# A nanobody against RNA pseudouridylate synthase domain-containing protein 2

The target is RNA pseudouridylate synthase domain-containing protein 2 from Pancrustacea.

Target sequence: MRLRKVYPYYFTFTTFTKGRWVGEKILEVFAREFRAHPAEEYERCIRAGTLTVNYQRVDVDYRLRHNDLLANVVHSLESLLE

Starting nanobody, numbered sequentially along the chain: EVQLVESGGGLVRAGGSLRLSCAASLRSSSLRIAMMGWFRQDPGKEREFVAAIDWGSGDTSYPDSVKGRFTISKDNARNAVYLQMNNLKPEDTAVYYCAVIAMYRGEDRADTYWGQGTQVTVSS

Co-folded model of the target and the binder:
């Protein structure tokens, strides 16, 4: 039996790169600024393509630029029950 | 994999309006759309973010350069997004690309797919 969907299936966290982050590595910024996950989880997200820059997969050593759009797609709890 | 088809581009005078459409065809039952959006590019320049919509929540994002003039919307049944572009300016001239971030069902893995683009030209 298929579970009734609870919208949304995936959550997307998005933000534009702040000026103070320009030139820093994406992994360092996320590990420092967004404490929801440890650095190892953000590294996994970058490698998995669920943490992107301007919708593009980047290397873990990528350095942020002005107006980069940062997006992290996260599984909802409901999608894990399928 | 995902195939994207953009349409709706063309020539319009400054101050005018255009509506772009992009339909996604998902070739695997294991793929789900997470986000769709629009980017644009002038020859010789880097691709610029224009609009994005979260496929689940419907939350939208825009840079200041288009905020208030452009509106992204979606049609979940058709796996499509639209970009309503109002009060167009010559600087909006570009090739507009549709993009999708697709997630694999049951996995923490995603890929990004791009369309081939549609030309928008805004004349003075």
């Amino acid at each position: 039996m298929r579970l009734r969907k609870v919208y949304p299936y995936y959550f997307t966290f998005t933000t534009f790169t702040k000026g103070r982050w320009v030139g820093e590595k994406i992994l360092e910024v996320f590990a420092r600024e967004f404490r929801a996950h440890p650095a190892e989880e953000y590294e996994r997200c970058i490698r998995a393509g669920t943490l992107t820059v301007n919708y593009q997969r980047v290397d873990v050593d990528y350095r942020l630029r002005h107006n980069d759009l940062l997006a992290n797609v996260v599984h909802s709890l409901e999608s894990l029950l399928e | 994999e995902v195939q994207l088809v953009e349409s709706g581009g063309g020539l319009v005078r400054a101050g005018g309006s255009l509506r772009l459409s992009c339909a996604a065809s998902l070739r695997s039952s294991s793929l789900r759309i997470a986000m769709m959006g629009w980017f644009r590019q002038d020859p010789g320049k880097e691709r610029e973010f224009v609009a994005a919509i979260d496929w689940g929540s419907g939350d939208t994002s825009y840079p200041d350069s288009v905020k208030g003039r452009f509106t992204i919307s979606k049609d979940n049944a058709r796996n499509a997004v639209y970009l309503q572009m109002n009060n167009l300016k010559p600087e909006d001239t570009a090739v507009y690309y549709c993009a999708v971030i697709a997630m694999y069902r049951g996995e923490d893995r995603a890929d990004t797919y791009w369309g081939q683009g549609t030309q928008v030209t805004v004349s003075s």

All structures and binding outcomes here are computer predictions, not measurements.

## Trial 1

The binder receives G to S at position 37, D to G at 54 and G to H at 56. The variant scores below the starting design and has no reliable pose. D54 hydrogen-bonds to the side chain and backbone of target T12, whereas G37 and G56 make little contact. Any of the three could be responsible.

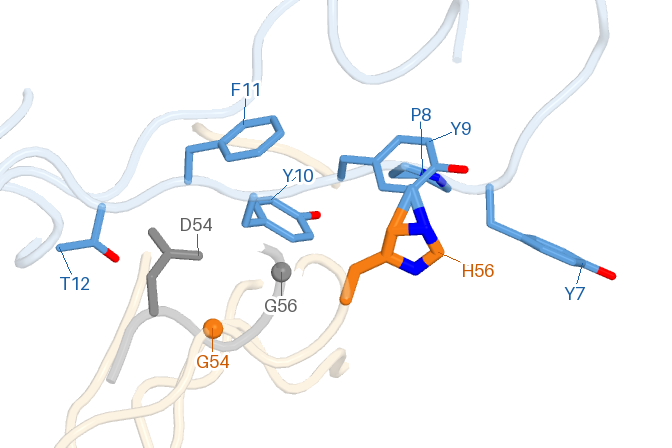
D to G at 54 and G to H at 56 near target Y10, F11 and T12, with old side chains gray, new ones orange and target residues blue. Throughout, dashed lines are the polar contacts of just the one model drawn; the text goes by what most predictions agree on, which may be fewer bonds.

## Trial 2

Combining R to K at position 32, A to G at 34 and R to Y at 105 is computed to be strongly unfavorable. The model cannot place this variant with confidence. Both original arginines only graze target Y10, but A34 rests against target V73, and glycine lacks the methyl group that probably supports that contact.

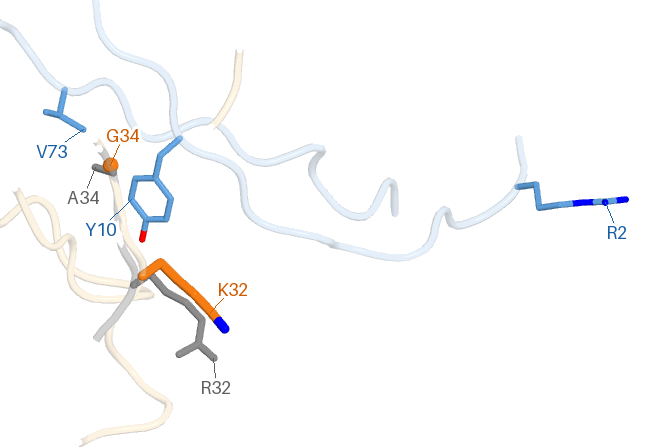
R to K at 32 and A to G at 34, with target Y10 and V73.

## Trial 3

With D to S at position 54, M to I at 103 and D to E at 111, predicted affinity is essentially unchanged. Yet the binder loses its hydrogen bonds to target T12 and its salt bridge to R57. Of the methionine's target partners, Y10, T50, V73 and H75, isoleucine keeps only Y10. The contacts do not explain this tolerance, and the starting design stays.

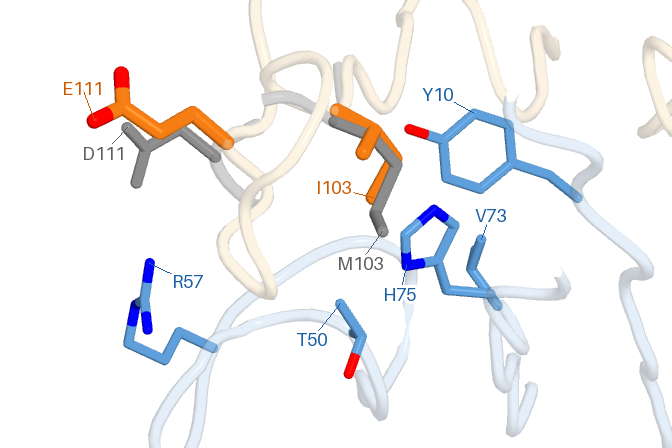
M to I at 103 and D to E at 111, with target Y10, R57 and V73.

## Trial 4

M to P at position 103, D to G at 108 and T to I at 112 are expected to reduce affinity sharply. No dependable pose emerges. In the starting design, M103 lies across target Y10 and V73, D108 engages target R44 and H75, and T112 hydrogen-bonds to the backbone of target Y55. Isoleucine has no hydroxyl to offer there, which may contribute.

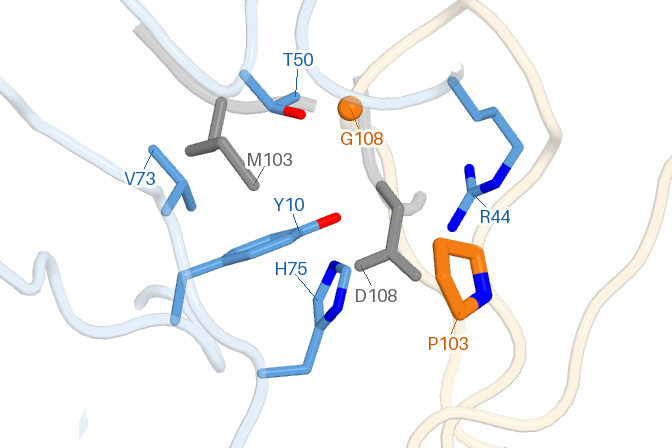
D to G at 108 and M to P at 103, with target Y10, R44 and H75.

## Trial 5

After A to Y at position 52, M to P at 103 and D to E at 111, the modelled interaction gets stronger. This becomes the best design so far. Where alanine touched target Y55, the larger tyrosine reaches T14 and L69 and hydrogen-bonds to T14, plausibly filling unused space. Binder P103 retains target Y10 and V73, and E111 keeps the salt bridge to R57. Elsewhere, binder R109 meets target A48, and W114 gains a hydrogen bond to the Y55 backbone.

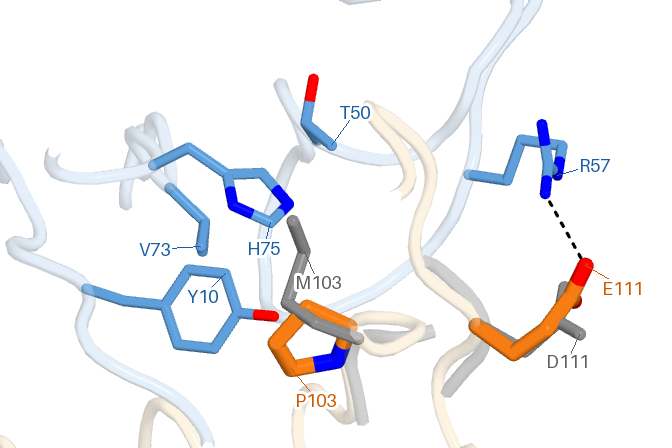
M to P at 103 and D to E at 111, with target Y10, R57 and V73.

## Trial 6

M to Q at position 35 and G to F at 106 are expected to enhance affinity greatly. Both are carried forward. Glutamine preserves the methionine's packing on target T12 and Y55, and adds hydrogen bonds to T14 and Y55. Meanwhile binder Y52 and W114 give up their recent hydrogen bonds. Position 106 makes no lasting contact before or after, so the likelier cause is an amide suited to this hydroxyl-rich patch, though the pair is not separated.

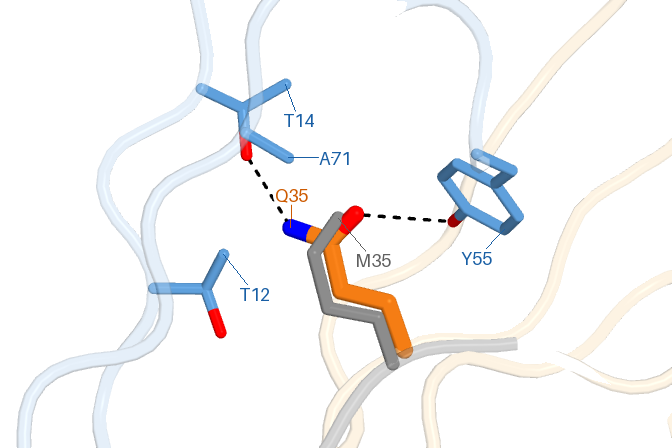
M to Q at 35, with target T12, T14 and Y55.

## Trial 7

Y to F at position 52 with D to E at 108 scores about level with the best design so far, which is retained. Phenylalanine covers target T14 and L69 as tyrosine does, suggesting that the ring matters more than the hydroxyl. Binder E108 keeps both the salt bridge to target R44 and the proximity to like-charged E41. A new salt bridge from binder R105 to target E78 brings no evident net gain.

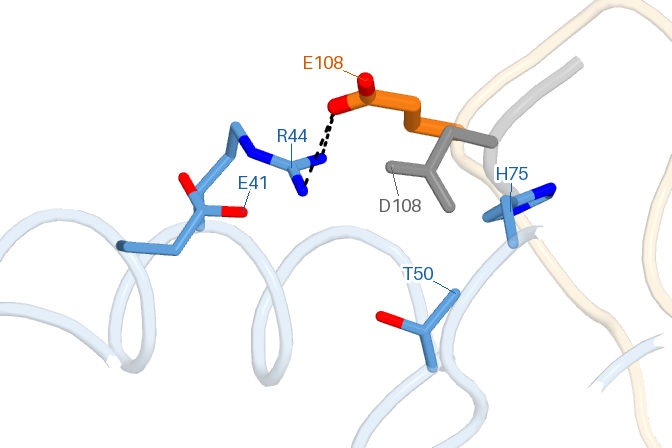
D to E at 108, with target E41, R44 and H75.

## Trial 8

The variant with I to V at position 101 and D to Q at 108 is far inferior by the score. Valine still contacts target Y55, though it may fill the space less well. Glutamine trades the salt bridge to target R44 for a hydrogen bond and removes the like charge near E41. These modest contact changes leave the size of the drop unexplained.

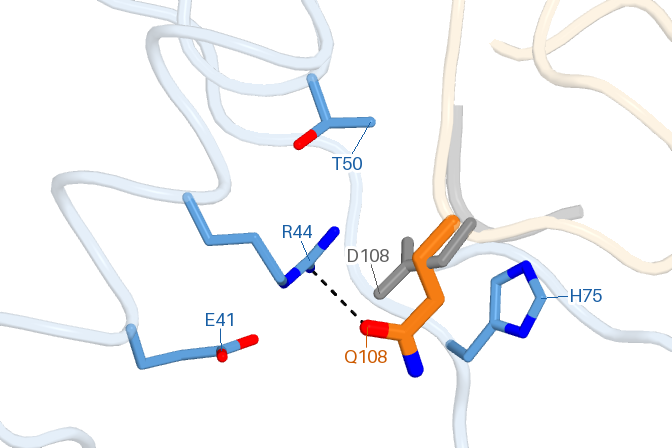
D to Q at 108, with target E41, R44 and H75.

## Trial 9

Q to I at position 35 and D to L at 54 are computed to be highly unfavorable. The binder's placement becomes uncertain. D54 only brushes target T12 by this stage, while Q35 hydrogen-bonds to target T14 and Y55. Isoleucine cannot form those bonds, making it a plausible cause.

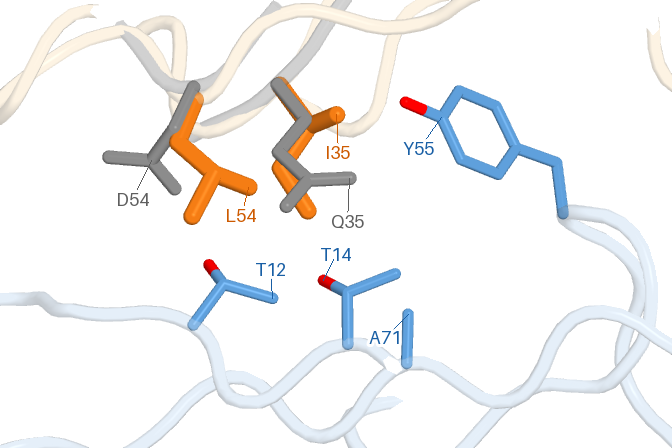
Q to I at 35 and D to L at 54, overlaid on the earlier pose beside target T12, T14 and Y55.

## Trial 10

With Q to L at position 35 and S to I at 61, the modelled interaction gets much weaker. Leucine still lies against target T12 and Y55 but loses the amide's hydrogen bonds. Binder I61 now packs against target F16, which serine hardly reached, and Y52 regains its hydrogen bond to T14. Neither appears to compensate, suggesting that position 35 needs polarity as well as bulk.

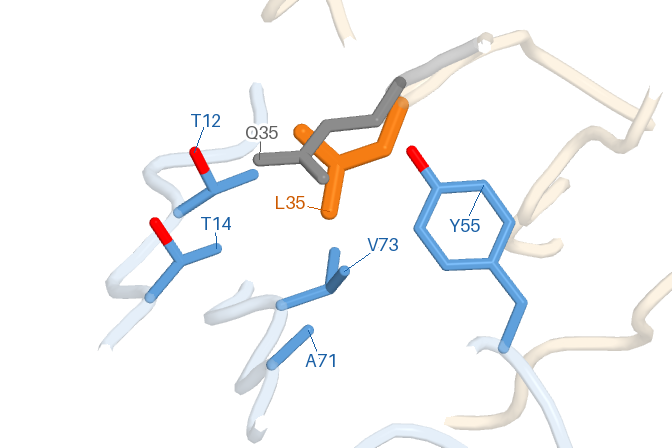
Q to L at 35, with target T12, T14 and Y55.

## Trial 11

V to F at position 100, D to N at 108 and A to P at 110 together score far below the best design so far. No trustworthy complex is predicted. Binder V100 scarcely meets target Y55, D108 pairs with R44, and A110 forms a backbone-to-backbone hydrogen bond with A48. Proline has no backbone NH and may disrupt that pairing, while phenylalanine could crowd the loop.

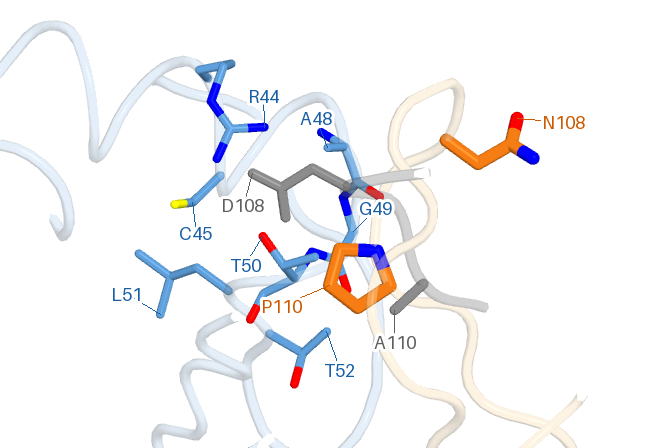
D to N at 108 and A to P at 110, overlaid on the earlier pose beside target R44, A48 and T50.

## Trial 12

P to A at position 103, D to E at 108 and T to P at 112 are expected to reduce affinity severely. The pose is unresolved. Since E108 is tolerated in trial 7, suspicion falls on the others. Alanine may loosen the contact with target Y10 and V73, and proline may forfeit the threonine's hydrogen bond to the target Y55 backbone.

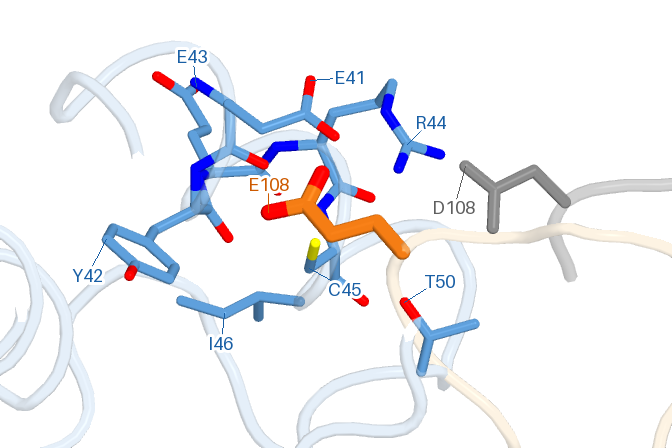
D to E at 108, overlaid on the earlier pose beside target E41, R44 and T50.

## Trial 13

The set of V to T at position 100, I to N at 101 and E to R at 107 is markedly inferior by the score. The model finds no convincing arrangement. The first two put polar groups where nonpolar ones sat by target Y55, which probably suits its ring poorly. The third reverses the charge of a residue with a backbone hydrogen bond to target H75.

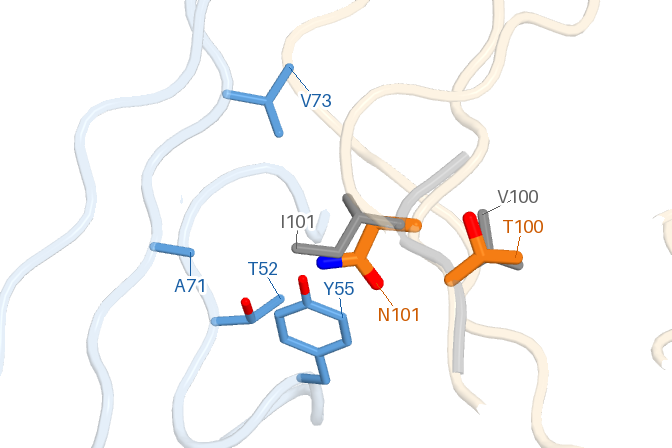
I to N at 101 and V to T at 100, overlaid on the earlier pose beside target Y55 and V73.

## Trial 14

D to E at position 54, D to G at 108 and E to D at 111 are computed to be favorable. All three enter the best design so far. The longer E54 packs against target T12 and restores hydrogen bonds to its side chain and backbone. Binder G108 abandons target R44 but also removes the like charge near E41, and D111 keeps the salt bridge to R57. Better reach and relieved repulsion may both help. Glycine at 108, like proline at 103, evidently works in some settings, which points to position 112 in trial 4.

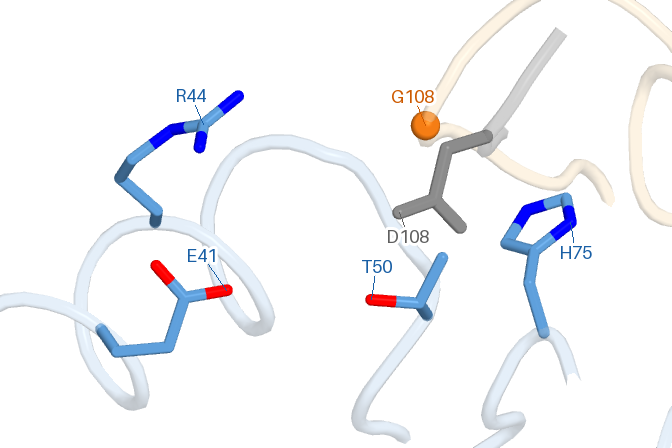
D to G at 108, with target E41, R44 and T50.

## Trial 15

When the binder takes G to K at position 37, Y to D at 52 and P to Y at 103, the modelled interaction weakens greatly. No pose is well supported. Aspartate replaces the ring against target T14 and L69 with a charge. Lysine and tyrosine add bulk near target Y55 and Y10, respectively, and may not fit.

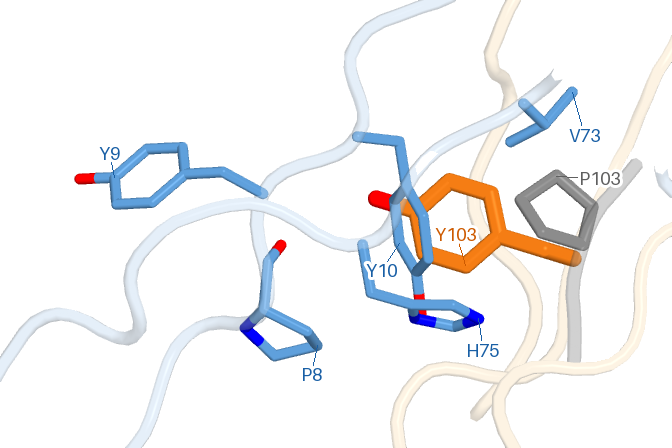
P to Y at 103, overlaid on the earlier pose beside target Y10, V73 and H75.

## Trial 16

Q to M at position 35 and E to D at 54, both returns to starting residues, score far below the best design so far. Methionine packs against target T12, T14 and Y55 without the glutamine's hydrogen bonds, although binder Y52 again bonds to T14. The shorter aspartate keeps a hydrogen bond to target T12 but loses the backbone bond and the packing. This supports the joint value of Q35 and E54.

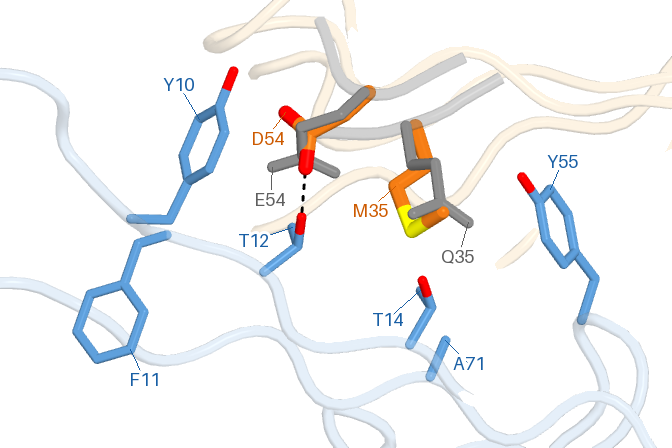
Q to M at 35 and E to D at 54, with target T12, T14 and Y55.

## Trial 17

R to L at position 105 with D to W at 111 is expected to reduce affinity substantially. The variant has no credible pose. Binder R105 rested on target P8, and D111 formed a salt bridge with R57. Tryptophan removes that charge pairing and adds considerable bulk, a possible cause.

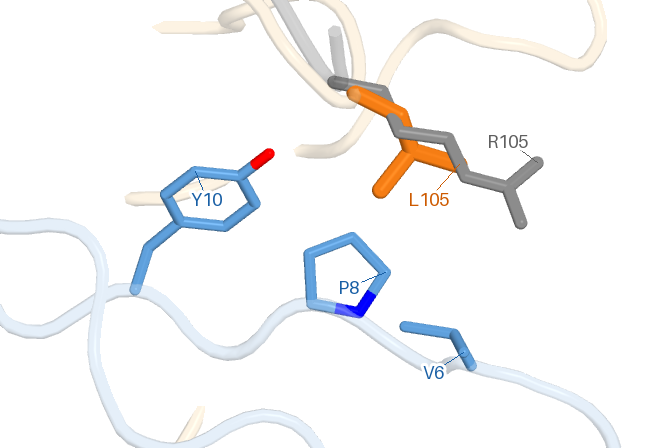
R to L at 105, overlaid on the earlier pose beside target V6, P8 and Y10.

## What the predictions favor

The best design overall comes from trial 14. It scores far above the start and has a confidently predicted interface, carrying Q35, Y52, E54, P103, F106 and G108.

Final sequence: EVQLVESGGGLVRAGGSLRLSCAASLRSSSLRIAQMGWFRQDPGKEREFVAYIEWGSGDTSYPDSVKGRFTISKDNARNAVYLQMNNLKPEDTAVYYCAVIAPYRFEGRADTYWGQGTQVTVSS

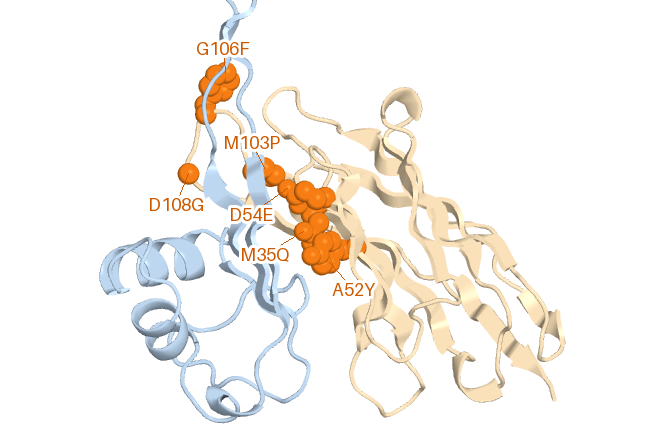
The final complex, with the target pale blue, the binder pale orange and side chains that differ from the start as orange spheres.

The predictions favor a binder that surrounds target Y55, here with F39, A99, I101, T112 and W114, and supplies polar partners for the nearby hydroxyls. Glutamine suits position 35, bonding to target T14 and Y55, and glutamate at 54 reaches T12. An aromatic ring at 52 covers target T14 and L69, while A34 and P103 fit compactly against V73.

Acidic residues at binder positions 111 and 46 pair with target R57 and R65, and the backbone of A110 pairs with A48. The salt bridge from position 108 to target R44 appears dispensable.

The predictions argue against hydrophobic replacements for Q35, smaller or polar residues at 101, proline at 110 or 112, charge at 52 and bulk at 111. Each was tried alongside other substitutions, so these preferences remain inferences.